# Substitutions in a nanobody directed at a Chloroflexota protein

A binder at this site must cover exposed β-strands and adjoining loops where nonpolar side chains lie among basic residues and polar backbone groups. Burying such a surface displaces water from both kinds of chemistry at once. The target is a carboxypeptidase regulatory-like domain-containing protein from Chloroflexota, and the binder is a nanobody (VHH). All structures and binding effects described here are inferred by computation, not observed.

Target sequence: MVNEITQQTSTIAVFLGQTQGNAALSGTFVVRSPSPGTFPLKGTVDTKGNFSFTVQQSAGQTPLVFYGTLQQGVYLVGHFCSSSTNTCSASTGYFTAGPKQ

Starting nanobody: QVQLQESGGGLVQPGGSLRLSCSASGSTSNINLMGWYRQALGKQRELVANIYSGGSTEYIDSVKGRFTISRDNAKNMVYLQMNSLKPEDTAVYFCNALKRSSGPDGRAYEYWGQGTQVTVSS

The two are predicted to dock like this:
């Protein structure tokens, strides 16, 4: 995860769940560095692999919205912004997340 | 829940070695990731090394070639072998674990140990 305005890099992990037959996503967004923390996420994914999810940060902080496409069915590739409306008018940065063993 | 307990900290001279151990107990199924963090006096806690359940490892640049993380899944143990220790490695070292819930909701939980002091001083 890279903030393109500040050039700050963050290491993240994303745990996603999806109830059977439902476009809704839920899960946990984990910051590993620089400032460790875990945050709930909620969002959606469509049948074309377009996803969007909102991460609720600490109280008083504007949520982060993440959006993009699934690559190869398993890799999240996209962008993010700070937004209270679950949508981005402009990207703040980019991120990737994929399965790791 | 998961309880983490570190051991193996102490005082060493520069160039010395220590091996940290972390024991995980409780509900230890589905621990996807374990790692070591450190916190020096007056600084924020920083990542040192990660190890995934499949054995893949990651290190910050300042410890590469000197530190080795390893994992014994049967014993629920994680180790940090620290060689060629430097004064800047002085910190409290914390064990960390990420566990995914067994349900479909994608919930994950983070657990921390109490920390063990490592002091590198001439």
């Amino acid at each position: 995860m890279v903030n393109e305005i500040t050039q700050q890099t963050s290491t993240i992990a994303v745990f996603l769940g999806q109830t059977q037959g439902n476009a809704a996503l839920s899960g946990t967004f984990v910051v590993r560095s620089p400032s460790p923390g875990t945050f709930p996420l909620k969002g959606t994914v469509d049948t074309k692999g377009n996803f969007s999810f909102t991460v609720q940060q600490s109280a008083g902080q504007t949520p982060l919205v993440f959006y993009g496409t699934l690559q190869q069915g398993v890799y999240l590739v996209g962008h993010f912004c700070s937004s209270s409306t679950n949508t981005c008018s402009a990207s703040t940065g980019y991120f990737t997340a994929g399965p790791k063993q | 829940q998961v309880q983490l307990q570190e051991s193996g900290g102490g005082l060493v001279q520069p160039g010395g070695s220590l091996r940290l151990s972390c024991s995980a107990s409780g509900s230890t199924s589905n621990i996807n990731l374990m790692g070591w963090y450190r916190q020096a006096l007056g600084k924020q806690r920083e990542l040192v090394a990660n190890i995934y359940s499949g054995g893949s490892t990651e290190y910050i640049d300042s410890v590469k070639g000197r530190f080795t993380i390893s994992r014994d899944n049967a014993k629920n143990m994680v180790y940090l072998q620290m060689n060629s220790l430097k004064p800047e490695d002085t910190a409290v070292y914390f064990c960390n674990a990420l566990k995914r819930s067994s349900g479909p909701d994608g919930r994950a939980y983070e657990y921390w140990g109490q920390g063990t002091q490592v002091t590198v001083s001439s």

Numbering runs sequentially along each chain and follows no antibody scheme. Each trial is compared with the working design, the best sequence up to that point.

## Trial 1: L33I

L33I, in CDR1, outperforms the starting design in silico. Leucine rests against target Arg32, whereas isoleucine only brushes target Ala13, Phe15 and Arg32. Binder Gly55 also gains a backbone hydrogen bond to target Gln101, so the benefit of β-branching may be indirect. Ile33 is carried forward.

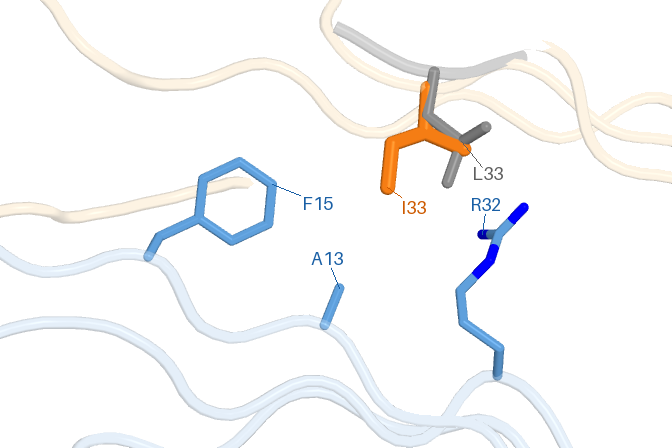
L33I is shown with the old side chain in gray, the new one in orange, and target Ala13, Phe15 and Arg32 in blue. In every panel, a dashed line is a polar contact in that particular model; only those that persist from model to model count as bonds in the text.

## Trial 2: G35S/N50W/Y52K/R107T

The calculation strongly disfavors G35S/N50W/Y52K/R107T. In CDR2, Trp50 replaces a hydrogen bond to target Arg32 with packing, and Lys52 gives up the tyrosine's fit against target Lys100 and Gln101. Binder positions 35 and 107 make little contact either way. The nanobody shifts, and its Gly55 and Ser56 lose their hydrogen bonds to target Gln101. Added bulk and like-charge repulsion are plausible causes, though neither is isolated.

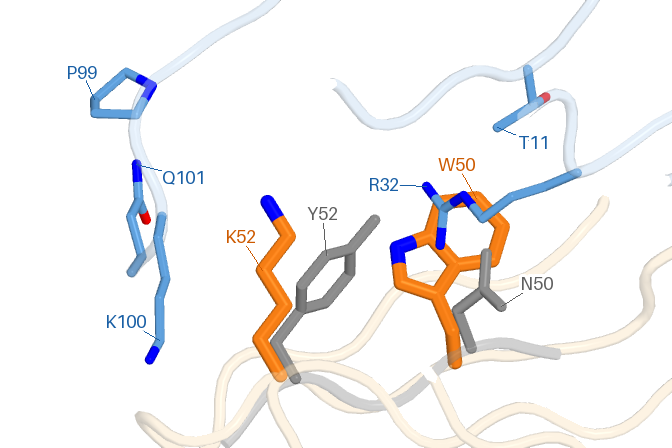
Y52K and N50W are shown with target Thr11, Arg32, Pro99, Lys100 and Gln101.

## Trial 3: G55F

G55F, in CDR2, roughly matches the working design in silico and is not retained. Glycine's backbone hydrogen bond to target Gln101 gives way to a glancing contact, and the ring finds no substantial surface to cover.

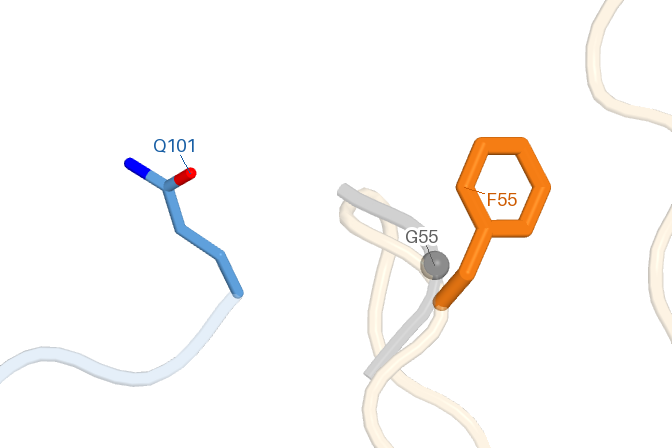
G55F appears beside target Gln101.

## Trial 4: N32Y/S53E/G55F/N96D

N32Y/S53E/G55F/N96D is favored by the calculation and becomes the working design. In CDR1, Tyr32 preserves packing against target Phe15 and adds a hydrogen bond to the backbone of target Lys100. In CDR3, Asp96 turns a hydrogen bond with target Arg32 into a salt bridge. Binder position 53 still only grazes target Gln101, while Phe55 keeps the backbone bond to it.

Elsewhere the changes are mixed: binder Glu110 gains a hydrogen bond to target Thr38, for example, and binder Arg100 loses one to target Leu16. The tyrosine's reach and the new charge pair are reasonable explanations, but credit belongs to the set.

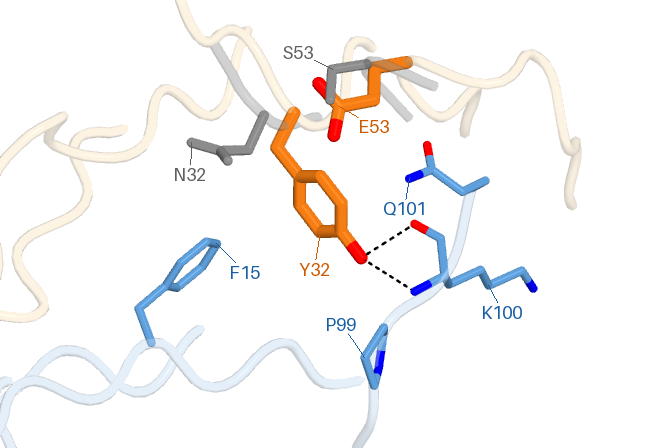
N32Y and S53E are shown with target Phe15, Pro99, Lys100 and Gln101.

## Trial 5: E58V

E58V, in CDR2, underperforms in silico by a wide margin. Glutamate forms a salt bridge with target Lys100, whereas the short, uncharged valine has no lasting contact. Binder Tyr52 also loses its packing against target Gln101, and binder Glu110 its bond to target Thr38. The charge pair probably helps anchor CDR2.

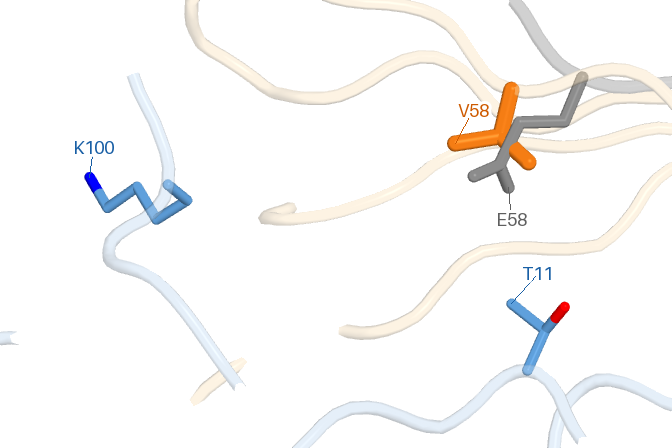
E58V is drawn with target Thr11 and Lys100.

## Trial 6: N50Q

The calculation favors N50Q, in CDR2, and Gln50 joins the working design. Both amides hydrogen-bond to target Arg32. Binder Ile33 loosens from that arginine, and binder Glu110 loses its bond to target Thr38. An extra methylene may improve bonding geometry, but the contacts alone do not explain the gain.

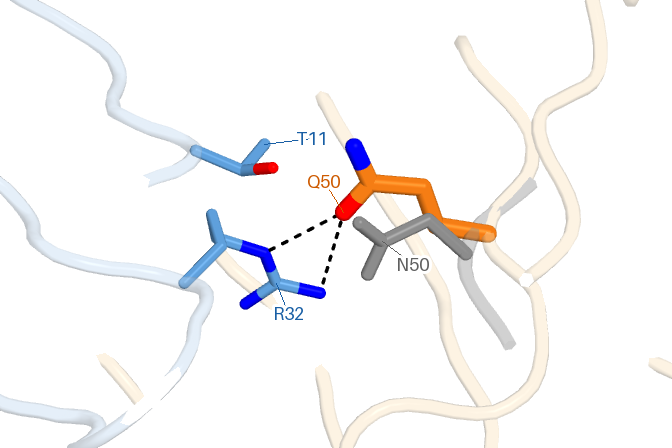
N50Q appears with target Thr11 and Arg32.

## Trial 7: R107L

R107L, in CDR3, is neither favored nor disfavored, so arginine stays. Both side chains merely skim target Thr28, suggesting that charge matters little here. Binder Asp105 loses its hydrogen bond to target Ser26 at no evident cost.

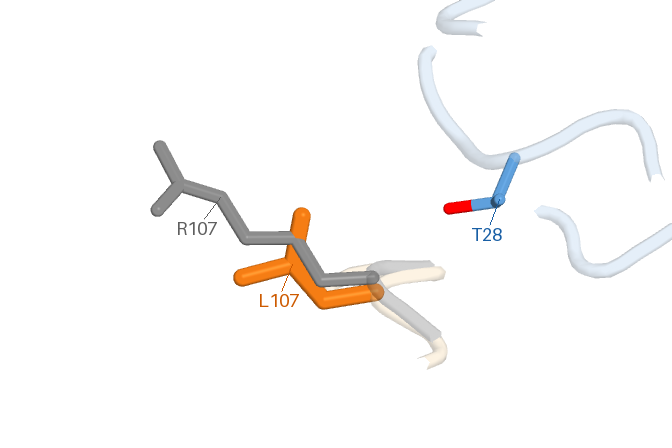
R107L is shown beside target Thr28.

## Trial 8: Y32F/I33L/F55Q/D105P

Y32F/I33L/F55Q/D105P greatly underperforms in silico. Binder Phe32 still covers target Phe15 but, lacking a hydroxyl, loses the bond to the target Lys100 backbone. In CDR3, Pro105 trades a hydrogen bond with target Ser26 for contact with target Gly17. Binder Leu33 settles against target Arg32, and binder Gln55 retains the backbone bond to target Gln101. Lost hydrogen bonds, proline's rigidity and the reversal of L33I could all contribute.

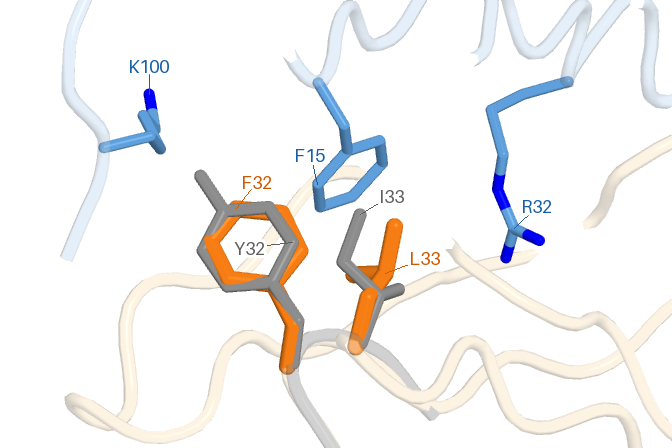
Y32F and I33L are drawn with target Phe15, Arg32 and Lys100.

## Trial 9: Y52M

Y52M is disfavored by the calculation. Tyrosine lies against both target Lys100 and Gln101, while methionine covers only the lysine. Binder Tyr32 also loses its hydrogen bond, and new CDR3 bonds to target Leu16 and Gly27 do not compensate. A flat ring seems to support the target's C-terminus better than a flexible chain.

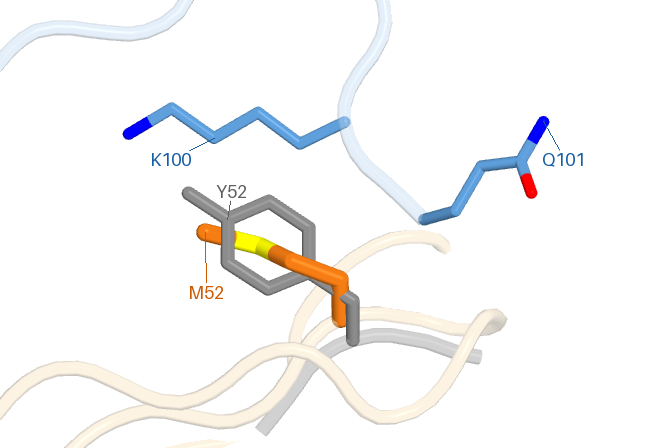
Y52M appears with target Lys100 and Gln101.

## Trial 10: F55L

F55L leaves the computed outcome essentially unchanged, and phenylalanine remains. Either residue bonds to target Gln101 through its backbone, which may explain why the side chain matters little.

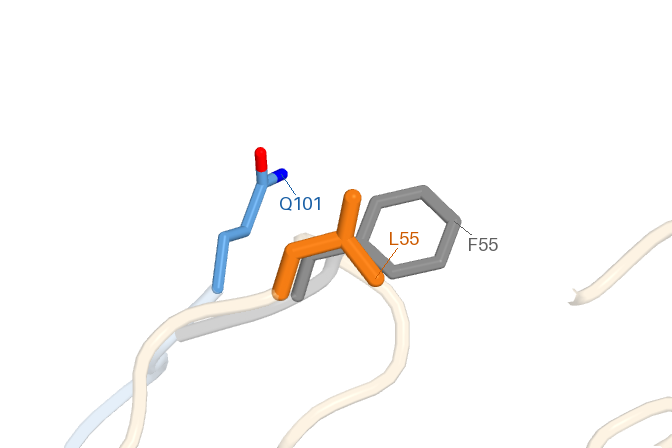
F55L is shown beside target Gln101.

## Trial 11: Y52V/F55L/L98S/G106R

Y52V/F55L/L98S/G106R is heavily disfavored by the calculation. The variant cannot be placed reliably on the target, so only the former contacts offer clues. It removes the binder's Tyr52 ring, the Leu98 side chain that covers target Phe15 and Val30, and the CDR3 glycine whose backbone pairs with target Thr28. F55L is neutral alone, which casts suspicion on the other three.

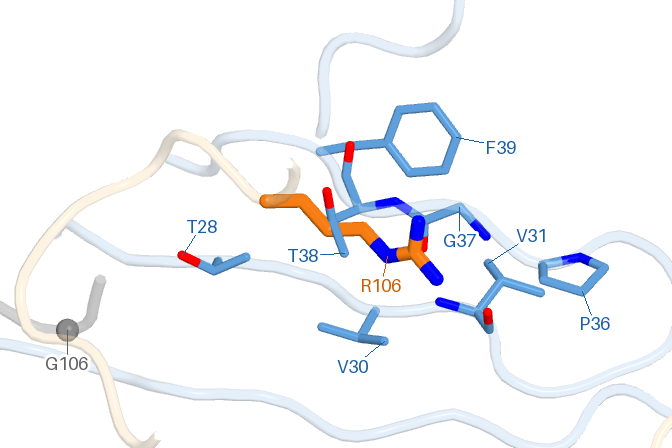
G106R, overlaid on the working design's pose, is shown with target residues including Thr28, Val30, Pro36 and Thr38.

## Trial 12: Y52W

Y52W performs on a par with the working design in silico and is not adopted. Tryptophan, like tyrosine, lies against target Lys100 and Gln101. Together with Y52M, this suggests that an aromatic face matters more than the hydroxyl.

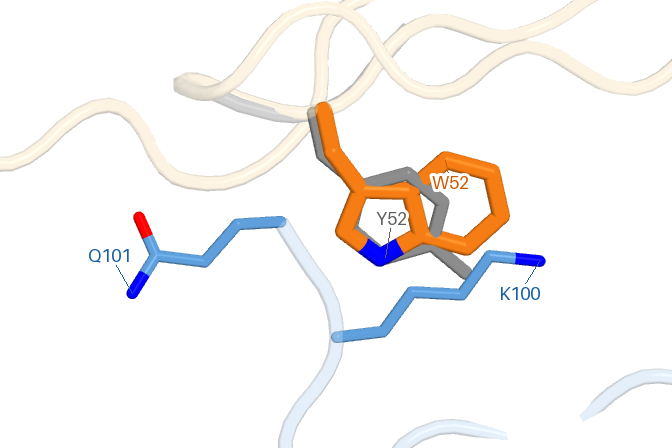
Y52W is drawn with target Lys100 and Gln101.

## Trial 13: G54D

G54D, in CDR2, underperforms in silico. Aspartate touches target Lys100 and Gln101 without forming a salt bridge, and binder positions 54 and 55 lose their backbone bonds to that glutamine. The binder's Tyr32 hydrogen bond and part of its Tyr52 packing also disappear. Glycine probably permits a turn that a side chain disturbs.

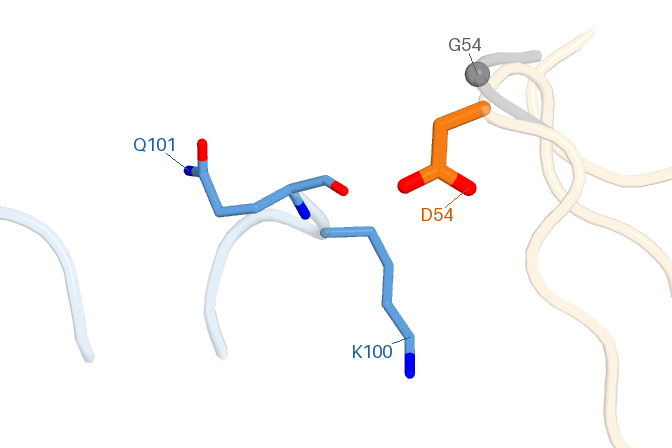
G54D appears with target Lys100 and Gln101.

## Trial 14: G54V/D105T/G106H/R107K

The calculation strongly disfavors G54V/D105T/G106H/R107K. Binder Val54 meets target Lys100, and the hydrogen bonds lost with G54D are lost again. Binder His106 leans on target Leu16 and Gly17 in place of glycine's bonds to target Thr28, while binder Thr105 and Lys107 make only faint contact. Replacing the glycines is the likeliest cause, although their effects cannot be separated.

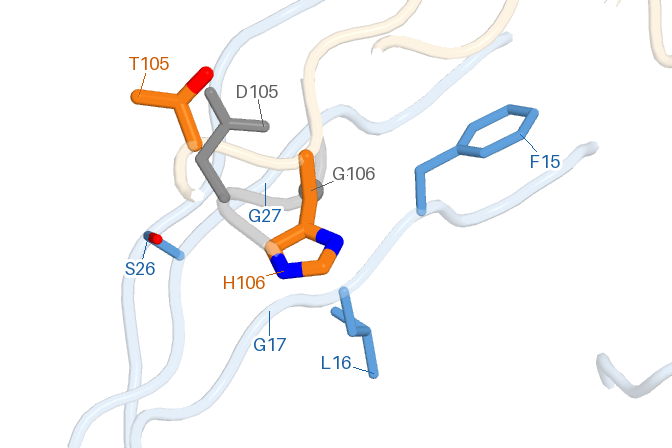
G106H and D105T are shown with target Phe15, Leu16, Gly17, Ser26 and Gly27.

## Trial 15: I33V/Y52E/E58Q/R100Y

I33V/Y52E/E58Q/R100Y underperforms the working design in silico. Binder Glu52 loses the tyrosine's contacts, and binder Gln58 bonds to target Thr11 instead of pairing with target Lys100. Binder Tyr100 keeps contact with target Phe15 and adds a hydrogen bond to that lysine, while binder Val33 rests on target Arg32. The framework gains contacts with target Pro34 to Pro36, but binder positions 32, 54 and 55 lose hydrogen bonds. The losses at the target's C-terminus apparently outweigh the gains.

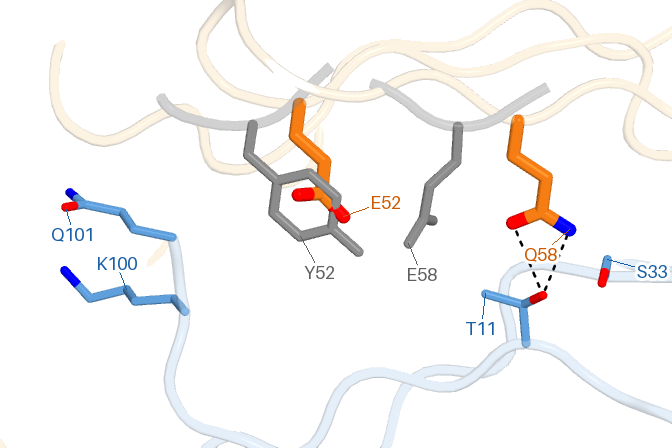
E58Q and Y52E are drawn with target Thr11, Ser33, Lys100 and Gln101.

## Trial 16: Y32N/Q50N/E58D/D96N

Y32N/Q50N/E58D/D96N underperforms severely in silico, and no dependable binding arrangement emerges. Three substitutions restore starting asparagines at positions that engage target Phe15, Lys100 or Arg32. The fourth shortens the acid paired with target Lys100. Earlier designs dock with all three asparagines, so reduced reach at binder position 58 may contribute, but E58D is not tested alone.

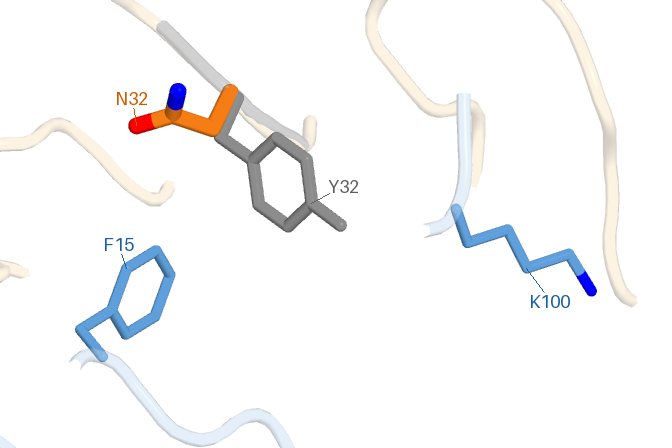
Y32N, overlaid on the working design's pose, appears with target Phe15 and Lys100.

## Trial 17: D105T

The calculation is indifferent to D105T, and aspartate is kept. Both residues hydrogen-bond to target Ser26 through their backbone, an interaction that needs no side-chain charge.

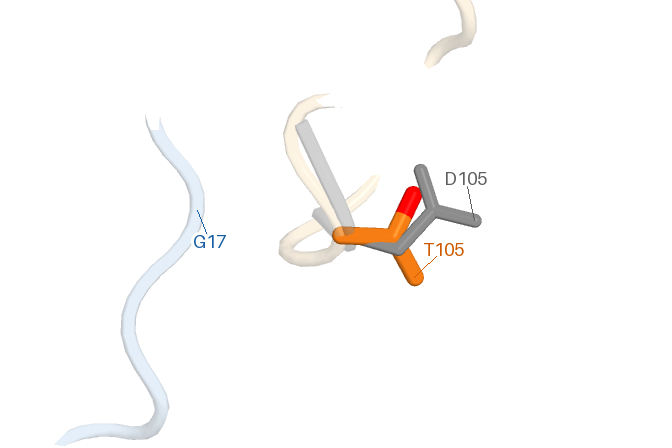
D105T is shown with target Gly17.

## The resulting design: N32Y/L33I/N50Q/S53E/G55F/N96D

The best design combines the substitutions of trials 1, 4 and 6. It far outperforms the starting nanobody in silico, and its interface is predicted with confidence.

Final sequence: QVQLQESGGGLVQPGGSLRLSCSASGSTSNIYIMGWYRQALGKQRELVAQIYEGFSTEYIDSVKGRFTISRDNAKNMVYLQMNSLKPEDTAVYFCDALKRSSGPDGRAYEYWGQGTQVTVSS

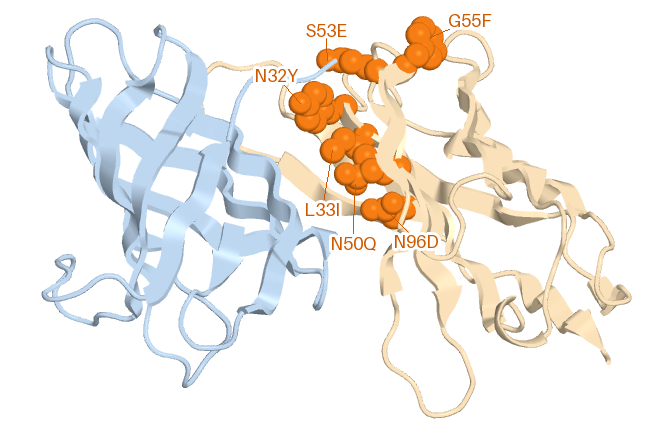
The final complex shows the target in pale blue and the binder in pale orange, with side chains that differ from the start as orange spheres.

## What the predictions favor

The predictions favor acidic partners for the target's basic residues. Target Arg32 pairs with binder Asp96 and Glu110 and also bonds to binder position 50, where glutamine is preferred to asparagine. Target Lys100 is best served by glutamate at binder position 58.

Around these charges, the favored binder places an aromatic ring at 52, isoleucine at 33, and a tyrosine at 32 that both packs and hydrogen-bonds. Its Leu98 covers target Phe15 and Val30, while its framework Tyr37 and Trp112, never varied, cover target Pro36.

Backbone pairing with target Gln101 and Thr28 argues for keeping binder Gly54 and Gly106, although only the former is tested alone. Binder positions 55, 105 and 107 tolerate the single substitutions tried. The predictions argue against removing the Glu58 charge, making position 52 nonaromatic, or exchanging the glycines' backbone hydrogen bonds for side-chain bulk.